Mutations in an antibody Fv designed against a phage-like protein from Pseudomonadaceae

The starting design is an Fv modelled on a phage-like protein from Pseudomonadaceae. Residues are numbered sequentially along each chain, with binder residues marked VH or VL.

Target: MTHRQTYTVLIPFPTGGGHWSTVGEELDLLDIEASALRTAGRLELTSVLAAKDTTPAKKATTKKAD

Starting design: VH: QVQLVQSGAEVKKPGSSVKVSCKASGGTFIINLISWVRQAPGQGLEWMGWIIIRRQSTNYAQKFQGRVIITADESSNTAYMELNSLKSEDTAVYYCAKKGSYRGPSGHPVYLFGLGIWGQGTMVTVSS VL: DIVLTQTPLSLPVSLGDQASISCRSSQSVVNSNGDTLLHWYLQKPGQSPKLLIYKVSNRYSGVPDRFSGSGSGTDFTLKISRVEAEDLGVYFCSQLVPGDRYTFGAGTKLELK

Folding the sequences together gives this model.
């Protein structure tokens, strides 16, 4: 079964049809779909970015802005 | 908590330059994209450009292309906006701002797409 | 370039009134996930702007539920169901456009009659 992973946009890029990605947007992509963009530094696996950020957890695990 | 703290007010003569700093501290920031927005007295908001501090990547509004230089010091997580060849119409409050974020259940940052975090503003007055 | 046209530019109200502010975009901007990147800010006198609504209808953290956003395509509305004194100030719509650039409307001043 083909596996999709979550990627975070680092630098905006066109996505076709006149649409653009935005910095911090999460995209669910196959590795083959993401390969060139990752090599170009336009996106990175969200899990890789999360591993580099060890900020303590918030008081509640709610999905609200800081 | 995320904070953006800017340098103090400046008074400048026409033809000179100004460099405003914006230090980001606190919060979750794998991606620290800092936008600069100005507001002339009694006027609306005007986007000037941005920098992604960790990548030193910049983007400028066409109106300011050639006059604005946005830089960053990665070690201090500080962005700078320099505006050259100042004119009286450059008198404004200059803000830095960024997208808000929170830490998701898995520990990764989740970004919101509006400018949720704003610096306090830096008044720049250009007068003879 | 994208132009955001706000109406009215001045909106006199009494406390407790419902207020409605319009923002019209010269074109729609949608990200890869289909989200319309239209936002609303409030700027109180002497303060930095504060984000109220992102992506048309989502309230930012700490924003009371008397604020609501709606719209589609190029026509958007911010409503305040019961205006309170703390709601007075200038409201800006804003659109995030390709390349993470921003445009802003001219603002609507919400003020007491």
């Amino acid at each position: 079964m083909t596996h999709r992973q979550t990627y975070t946009v680092l630098i905006p890029f066109p996505t076709g049809g006149g649409h653009w990605s935005t910095v911090g947007e999460e995209l669910d992509l196959l590795d083959i779909e993401a390969s060139a963009l990752r090599t170009a530094g336009r996106l990175e696996l969200t899990s890789v970015l999360a591993a580099k950020d060890t900020t303590p957890a918030k008081k509640a695990t709610t999905k609200k802005a800081d | 908590q995320v904070q953006l703290v800017q340098s103090g007010a400046e008074v400048k003569k026409p033809g000179s330059s100004v460099k405003v700093s914006c230090k980001a501290s606190g919060g979750t920031f794998i991606i620290n994209l800092i936008s600069w927005v100005r507001q002339a007295p009694g006027q609306g908001l005007e986007w000037m450009g941005w920098i992604i501090i960790r990548r030193q990547s910049t983007n400028y509004a066409q109106k300011f292309q050639g006059r604005v230089i946005i830089t960053a010091d990665e070690s201090s997580n500080t962005a700078y906006m320099e505006l050259n060849s100042l004119k009286s119409e450059d008198t404004a409050v200059y803000y830095c701002a960024k997208k808000g974020s929170y830490r998701g259940p898995s520990g990764h940052p989740v970004y919101l797409f509006g400018l949720g975090i704003w610096g306090q503003g830096t008044m720049v007055t250009v007068s003879s | 370039d994208i132009v955001l046209t706000q109406t009215p530019l001045s909106l006199p109200v009494s406390l407790g009134d419902q207020a409605s502010i319009s923002c019209r975009s010269s074109q729609s901007v949608v990200n890869s996930n289909g989200d319309t990147l239209l936002h609303w800010y409030l700027q109180k006198p002497g303060q930095s702007p504060k984000l109220l609504i992102y992506k048309v209808s989502n309230r930012y953290s700490g924003v009371p539920d008397r604020f609501s956003g709606s719209g589609s395509g190029t026509d958007f509305t911010l409503k305040i169901s019961r205006v309170e004194a703390e709601d007075l100030g200038v409201y800006f719509c804003s659109q995030l456009v390709p390349g993470d650039r921003y445009t802003f409307g001219a603002g609507t001043k919400l003020e007491l009659k």

VL loops lie along the target's His19 to Glu26 stretch. VH covers target Leu10 to Pro12, shares Val23 to Glu26 with VL, and reaches the helix carrying Leu49 and Asp53. All structures and outcomes here come from computation, and none has been measured. Each variant is compared with its parent, the best design so far.

The first variant changes VH Leu33, which rests on target Val23, to Gln, and VL Ser61, which has no stable contact, to Met. According to the structural model, binding decreases. No reliable pose emerges; a polar amide may suit the nonpolar Val23 poorly.

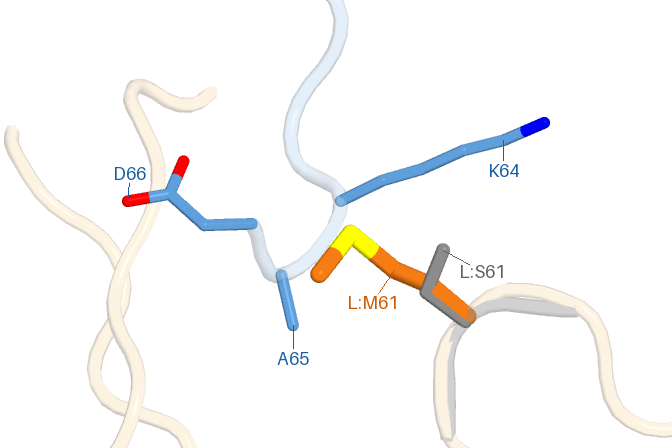
VL Ser61 to Met, overlaid on the parent's pose near target Lys64 to Asp66, with the old side chain gray, the new orange and the target blue. In every panel, a dashed line is a polar contact in that particular model; the text counts only contacts that most of the models share.

VL Leu96 to Gly and VL Pro98 to Met alter residues lying against target Thr22 and Trp20, respectively. The pair is predicted to enhance affinity greatly and is carried forward. The pose shifts: Gly96 only grazes Thr22, and Met98 meets target Gly18 and His19. Added flexibility may let CDR-L3 settle better.

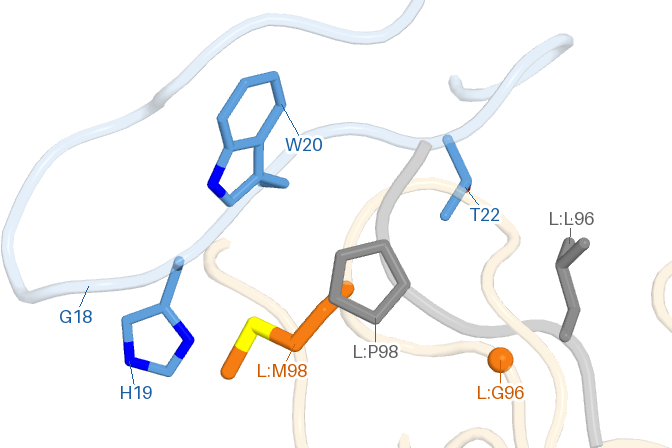
VL Leu96 to Gly and Pro98 to Met, with target Gly18, His19, Trp20 and Thr22.

VH Gly104, grazing target Ala60, becomes Val, and VL Asp100, which touches target Thr22 and hydrogen-bonds to the Val23 backbone, becomes Gln. Predicted binding weakens sharply, leaving no dependable pose. The longer Gln may misplace that bond, or Val may strain CDR-H3.

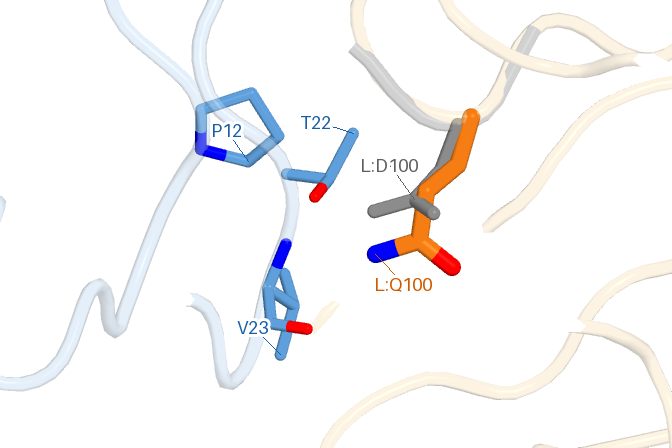
VL Asp100 to Gln, overlaid on the parent's pose by target Pro12, Thr22 and Val23.

VH Ile30 to Val and VH Pro109 to Glu replace one residue resting on target Asp53 and another brushing Glu26, Leu49 and Asp53. The predicted outlook is neutral, and the parent stays. In a shifted pose, Val30 meets Leu49, while Glu109 bonds to Asp53 through its own backbone, a gain perhaps offset by their like charges.

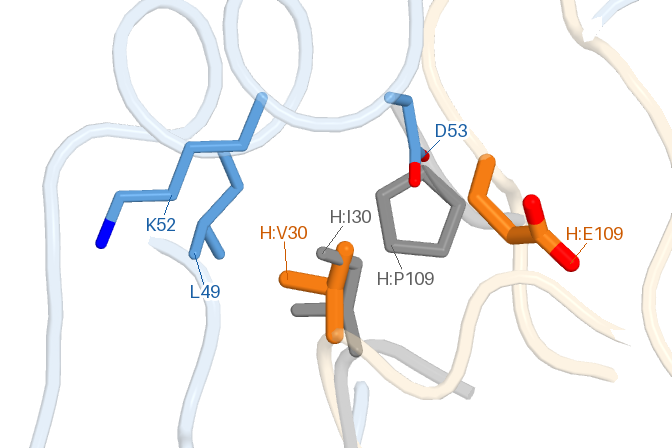
VH Ile30 to Val and Pro109 to Glu, with target Leu49, Lys52 and Asp53.

The next variant combines VH Leu33 to Met, VH Gln56 to Gly and VH Ser57 to Glu. Leu33 touches target Val23, Ser57 touches Ile11, and Gln56 has no lasting partner. In the model it should bind more tightly, and it becomes the parent. The pose shifts, Met33 spans Pro12 and Val23, and Glu57 forms a salt bridge with target Arg42. Wider nonpolar cover and charge pairing could both contribute.

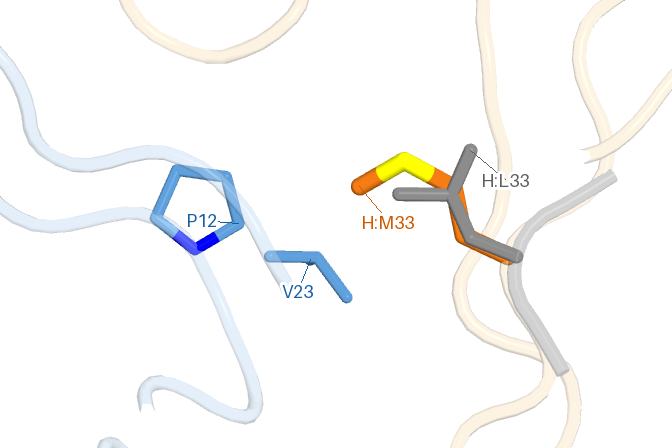
VH Leu33 to Met, with target Pro12 and Val23.

VH Ser106 to Lys, VL Ser32 to Asp and VL Val97 to Trp come together. Ser106 lacks a regular contact, Ser32 hydrogen-bonds to target Glu25, and Val97 skims Trp20 and Thr22. The set is computed to be strongly affinity-reducing, with no trustworthy pose. Asp32 may repel Glu25, and Trp97 may crowd the interface.

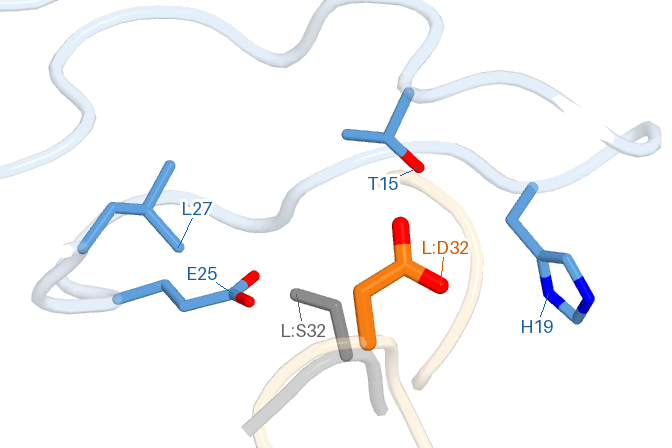
VL Ser32 to Asp, overlaid on the parent's pose by target Thr15, His19, Glu25 and Leu27.

VH Trp50, lying on target Pro12, becomes Leu, and VL Asn33, bonded to the target's Glu26 backbone, becomes Tyr. The model indicates a large decrease in binding and cannot place the Fv with confidence. Losing either the ring against proline or the compact amide could be responsible.

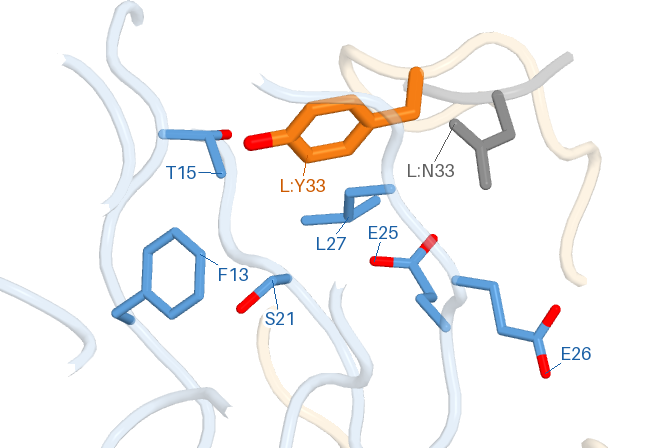
VL Asn33 to Tyr, with target Glu25, Glu26 and Leu27.

Another variant carries VH Ile30 to Pro, VH Lys99 to Ser and VL Asn31 to Asp. Lys99 hydrogen-bonds to the target's Val23 backbone, Ile30 brushes Leu49 and Lys52, and Asn31 brushes Glu25. These mutations are predicted to reduce affinity greatly, and the pose is uncertain. Ser is probably too short to reach Val23, and Asp brings like charge toward Glu25.

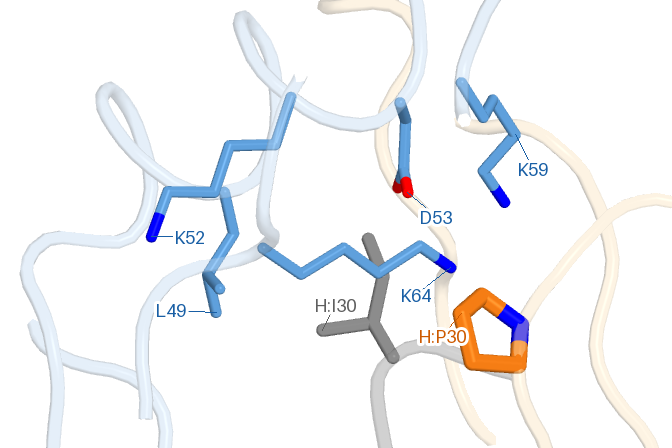
VH Ile30 to Pro, overlaid on the parent's pose by target Leu49, Lys52 and Asp53.

VH Arg55, which lies on target Ile11 and bonds to the Ala40 backbone, becomes Tyr, while VL Met98, against target His19, reverts to Pro. Modelled binding weakens greatly. Tyr55 covers Leu10 and Ile11 without the backbone bond, and Pro98 merely skims Trp20. The reversion may undo part of the earlier CDR-L3 gain, though it is not isolated.

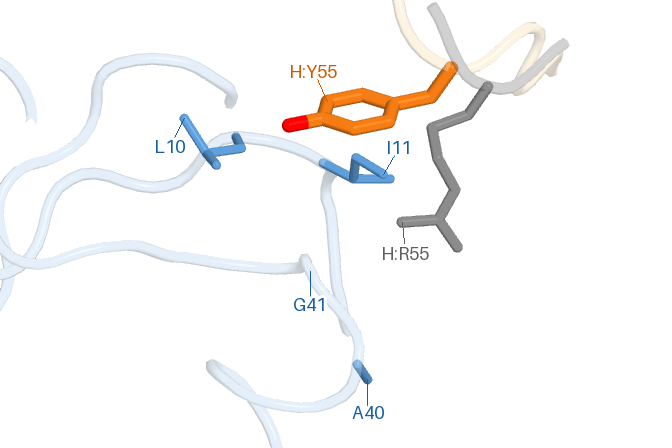
VH Arg55 to Tyr, with target Leu10, Ile11, Ala40 and Gly41.

VH Pro109 to Tyr and VL Asp100 to Ser replace residues touching target Leu49 and Thr22, with Asp100 also bonded to the Val23 backbone. The predicted outlook is strongly negative, and no credible pose forms. Ser may fall short of Val23, and Tyr may crowd the helix.

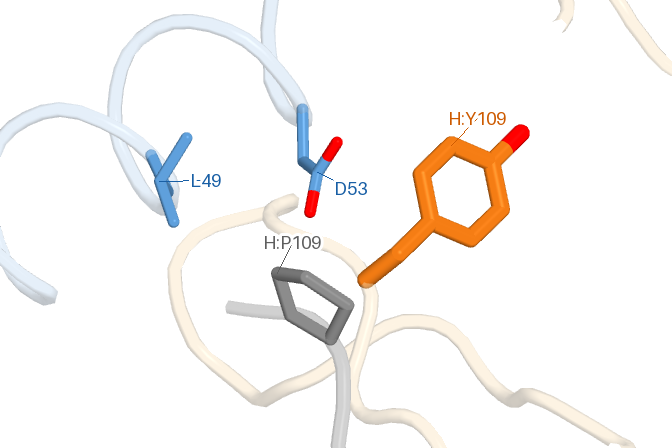
VH Pro109 to Tyr, overlaid on the parent's pose by target Leu49 and Asp53.

VH Phe113, resting on target Gly24 and Glu25, becomes Leu, and VL Asp35, without a stable contact, becomes Asn. This variant is expected to bind more tightly and is adopted as the parent. As the pose shifts, Leu113 adds contact with target Thr22 and Asn35 hydrogen-bonds to Glu25. Replacing an acid with a neutral donor plausibly suits that glutamate.

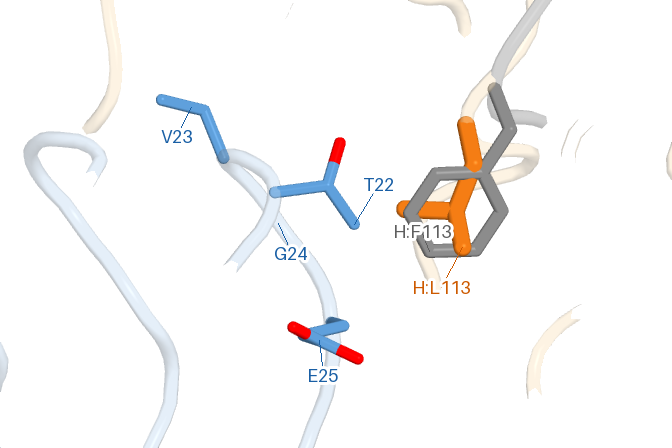
VH Phe113 to Leu, with target Thr22 to Glu25.

VH Ile31 to Asp, VH Arg55 to Phe and VL Val30 to Pro are combined. Ile31 sits against target Leu10 and Leu49, Arg55 holds Ile11 and the Ala40 backbone, and Val30 grazes His19. The prediction is strongly affinity-reducing, without a reliable pose. Placing a charge between two leucines is one likely cost.

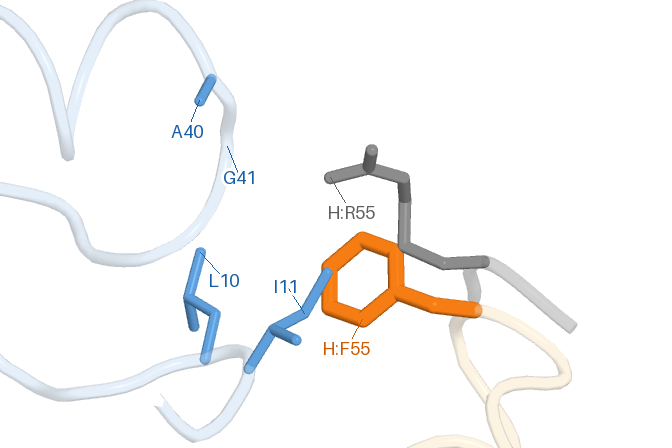
VH Arg55 to Phe, with target Leu10, Ile11, Ala40 and Gly41.

VH Pro109, brushing target Glu26 and Asp53, becomes Ser. VL Asn33, which touches target Leu27 and bonds to Glu25 and the Glu26 backbone, becomes Leu. According to the model, binding decreases greatly. The pose shifts and Ser109 bonds to Asp53, but Leu33 keeps only the Leu27 contact, suggesting that the amide's hydrogen bonds matter.

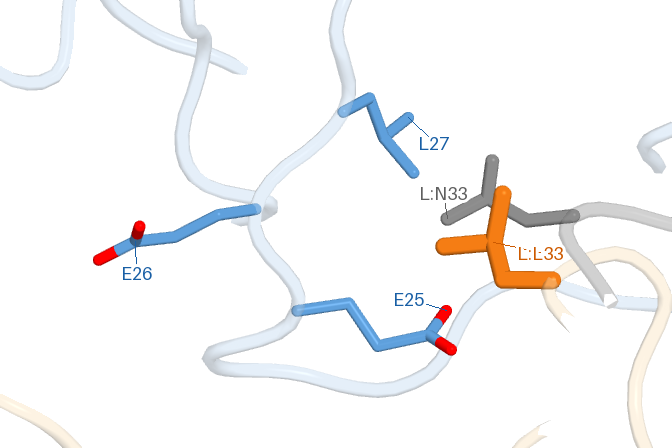
VL Asn33 to Leu, with target Glu25, Glu26 and Leu27.

VH Arg55 to Leu and VL Asp100 to Met replace residues bonded to the target backbone at Ala40 and Val23; Asp100 also bonds to Thr22. The pair is predicted to reduce affinity severely, and placement is uncertain. Neither nonpolar side chain can reproduce those bonds, which may explain the loss.

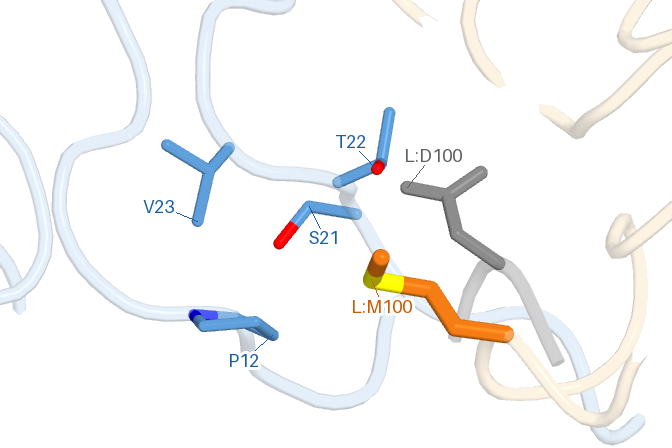
VL Asp100 to Met, with target Pro12 and Ser21 to Val23.

VH Tyr111, lying over target Gly24, becomes Ser, and VL Asn33, bonded to Glu25 and Glu26, becomes Arg. Computed binding weakens greatly. In a shifted pose, Ser111 still meets Gly24, and Arg33 touches Glu25 and Leu27 without hydrogen bonding. Opposite charge apparently cannot replace a well-placed amide, although losing the Tyr ring may also matter.

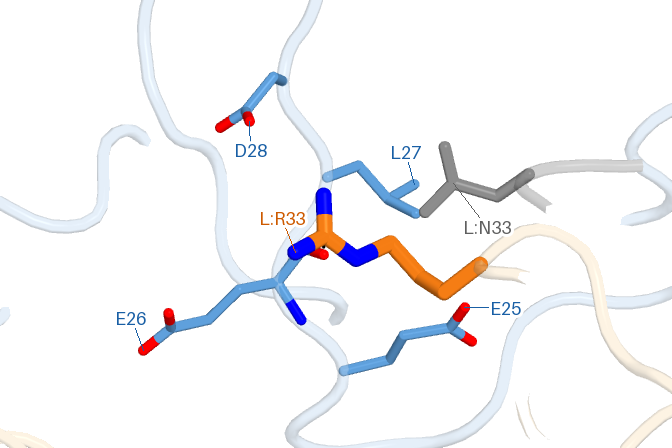
VL Asn33 to Arg, with target Glu25 to Asp28.

VH Ile31 to Ser and VH Arg55 to Val shrink the residues contacting target Leu10 and Leu49, and Ile11 and Ala40, respectively. The predicted outlook is neutral, so the parent is retained. Ser31 touches Leu10 and bonds to its backbone, while Val55 hardly reaches Ile11. The new bond may compensate, and Arg55 appears dispensable in this setting.

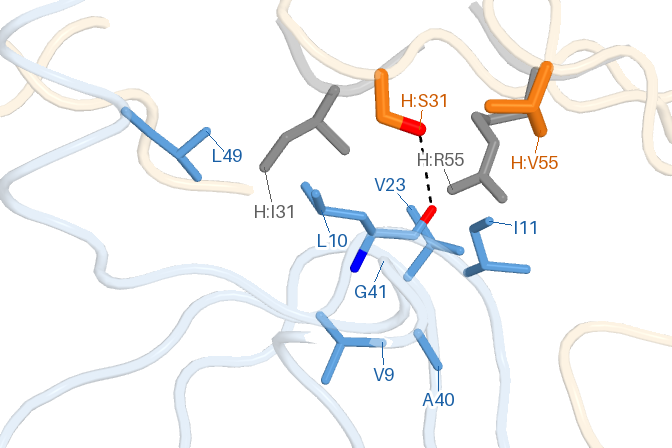
VH Ile31 to Ser and Arg55 to Val, with target Leu10, Ile11, Ala40 and Leu49.

VH Tyr111 to Gln removes the ring over target Gly24, and VL Asp100 to Tyr replaces the acid bonded to Thr22 and Val23. The variant is expected to bind far less tightly and yields no dependable pose. Tyr may be too bulky for the site Asp fills.

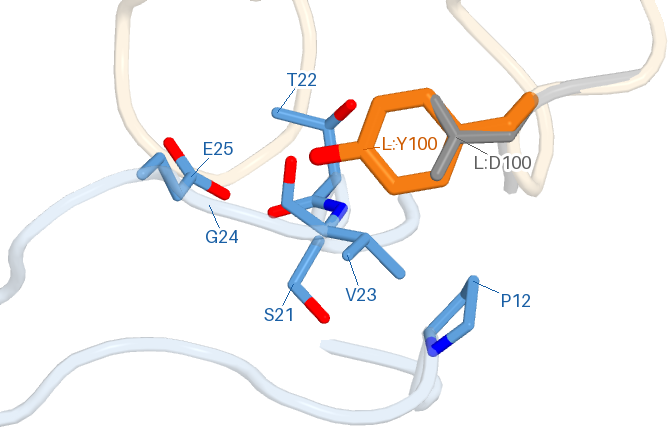
VL Asp100 to Tyr, overlaid on the parent's pose by target Pro12 and Ser21 to Glu25.

The best design carries VH Met33, Gly56, Glu57 and Leu113 with VL Asn35, Gly96 and Met98. It has a confidently modelled interface and is predicted to bind far better than the start.

Final design: VH: QVQLVQSGAEVKKPGSSVKVSCKASGGTFIINMISWVRQAPGQGLEWMGWIIIRRGETNYAQKFQGRVIITADESSNTAYMELNSLKSEDTAVYYCAKKGSYRGPSGHPVYLLGLGIWGQGTMVTVSS VL: DIVLTQTPLSLPVSLGDQASISCRSSQSVVNSNGNTLLHWYLQKPGQSPKLLIYKVSNRYSGVPDRFSGSGSGTDFTLKISRVEAEDLGVYFCSQGVMGDRYTFGAGTKLELK

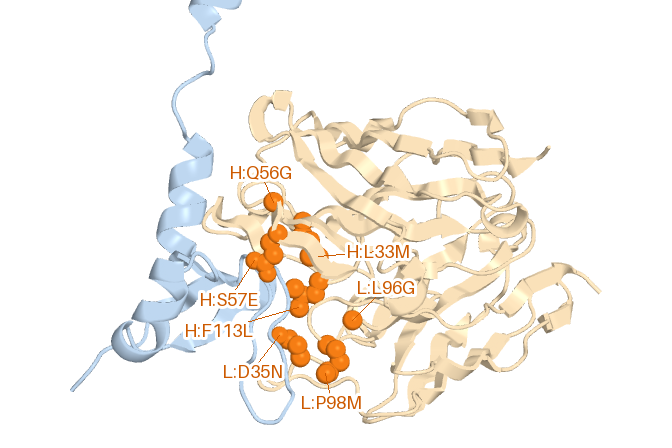
The final complex, with the target pale blue, the binder pale orange and mutated side chains as orange spheres.

The predictions favor a binder that grips target Thr22 to Glu26 through hydrogen bonds. VH Lys99 and VL Asp100 engage Thr22 and the Val23 backbone, while neutral amides at VL 31, 33 and 35 surround Glu25. Nonpolar side chains complete the fit: VH Met33 on Val23, VH Trp50 on Pro12, VH Tyr111 and Leu113 over Gly24, and VL Met98 on Trp20, with Gly nearby at VL 96. An acid at VH 57 complements target Arg42, whereas VH 30, 31, 55 and 109 tolerate some substitutions.

The predictions disfavor added acids near Glu25 and any tested replacement of VL Asn33, VL Asp100 or VH Tyr111. Because every variant carries several mutations, these preferences remain inferences.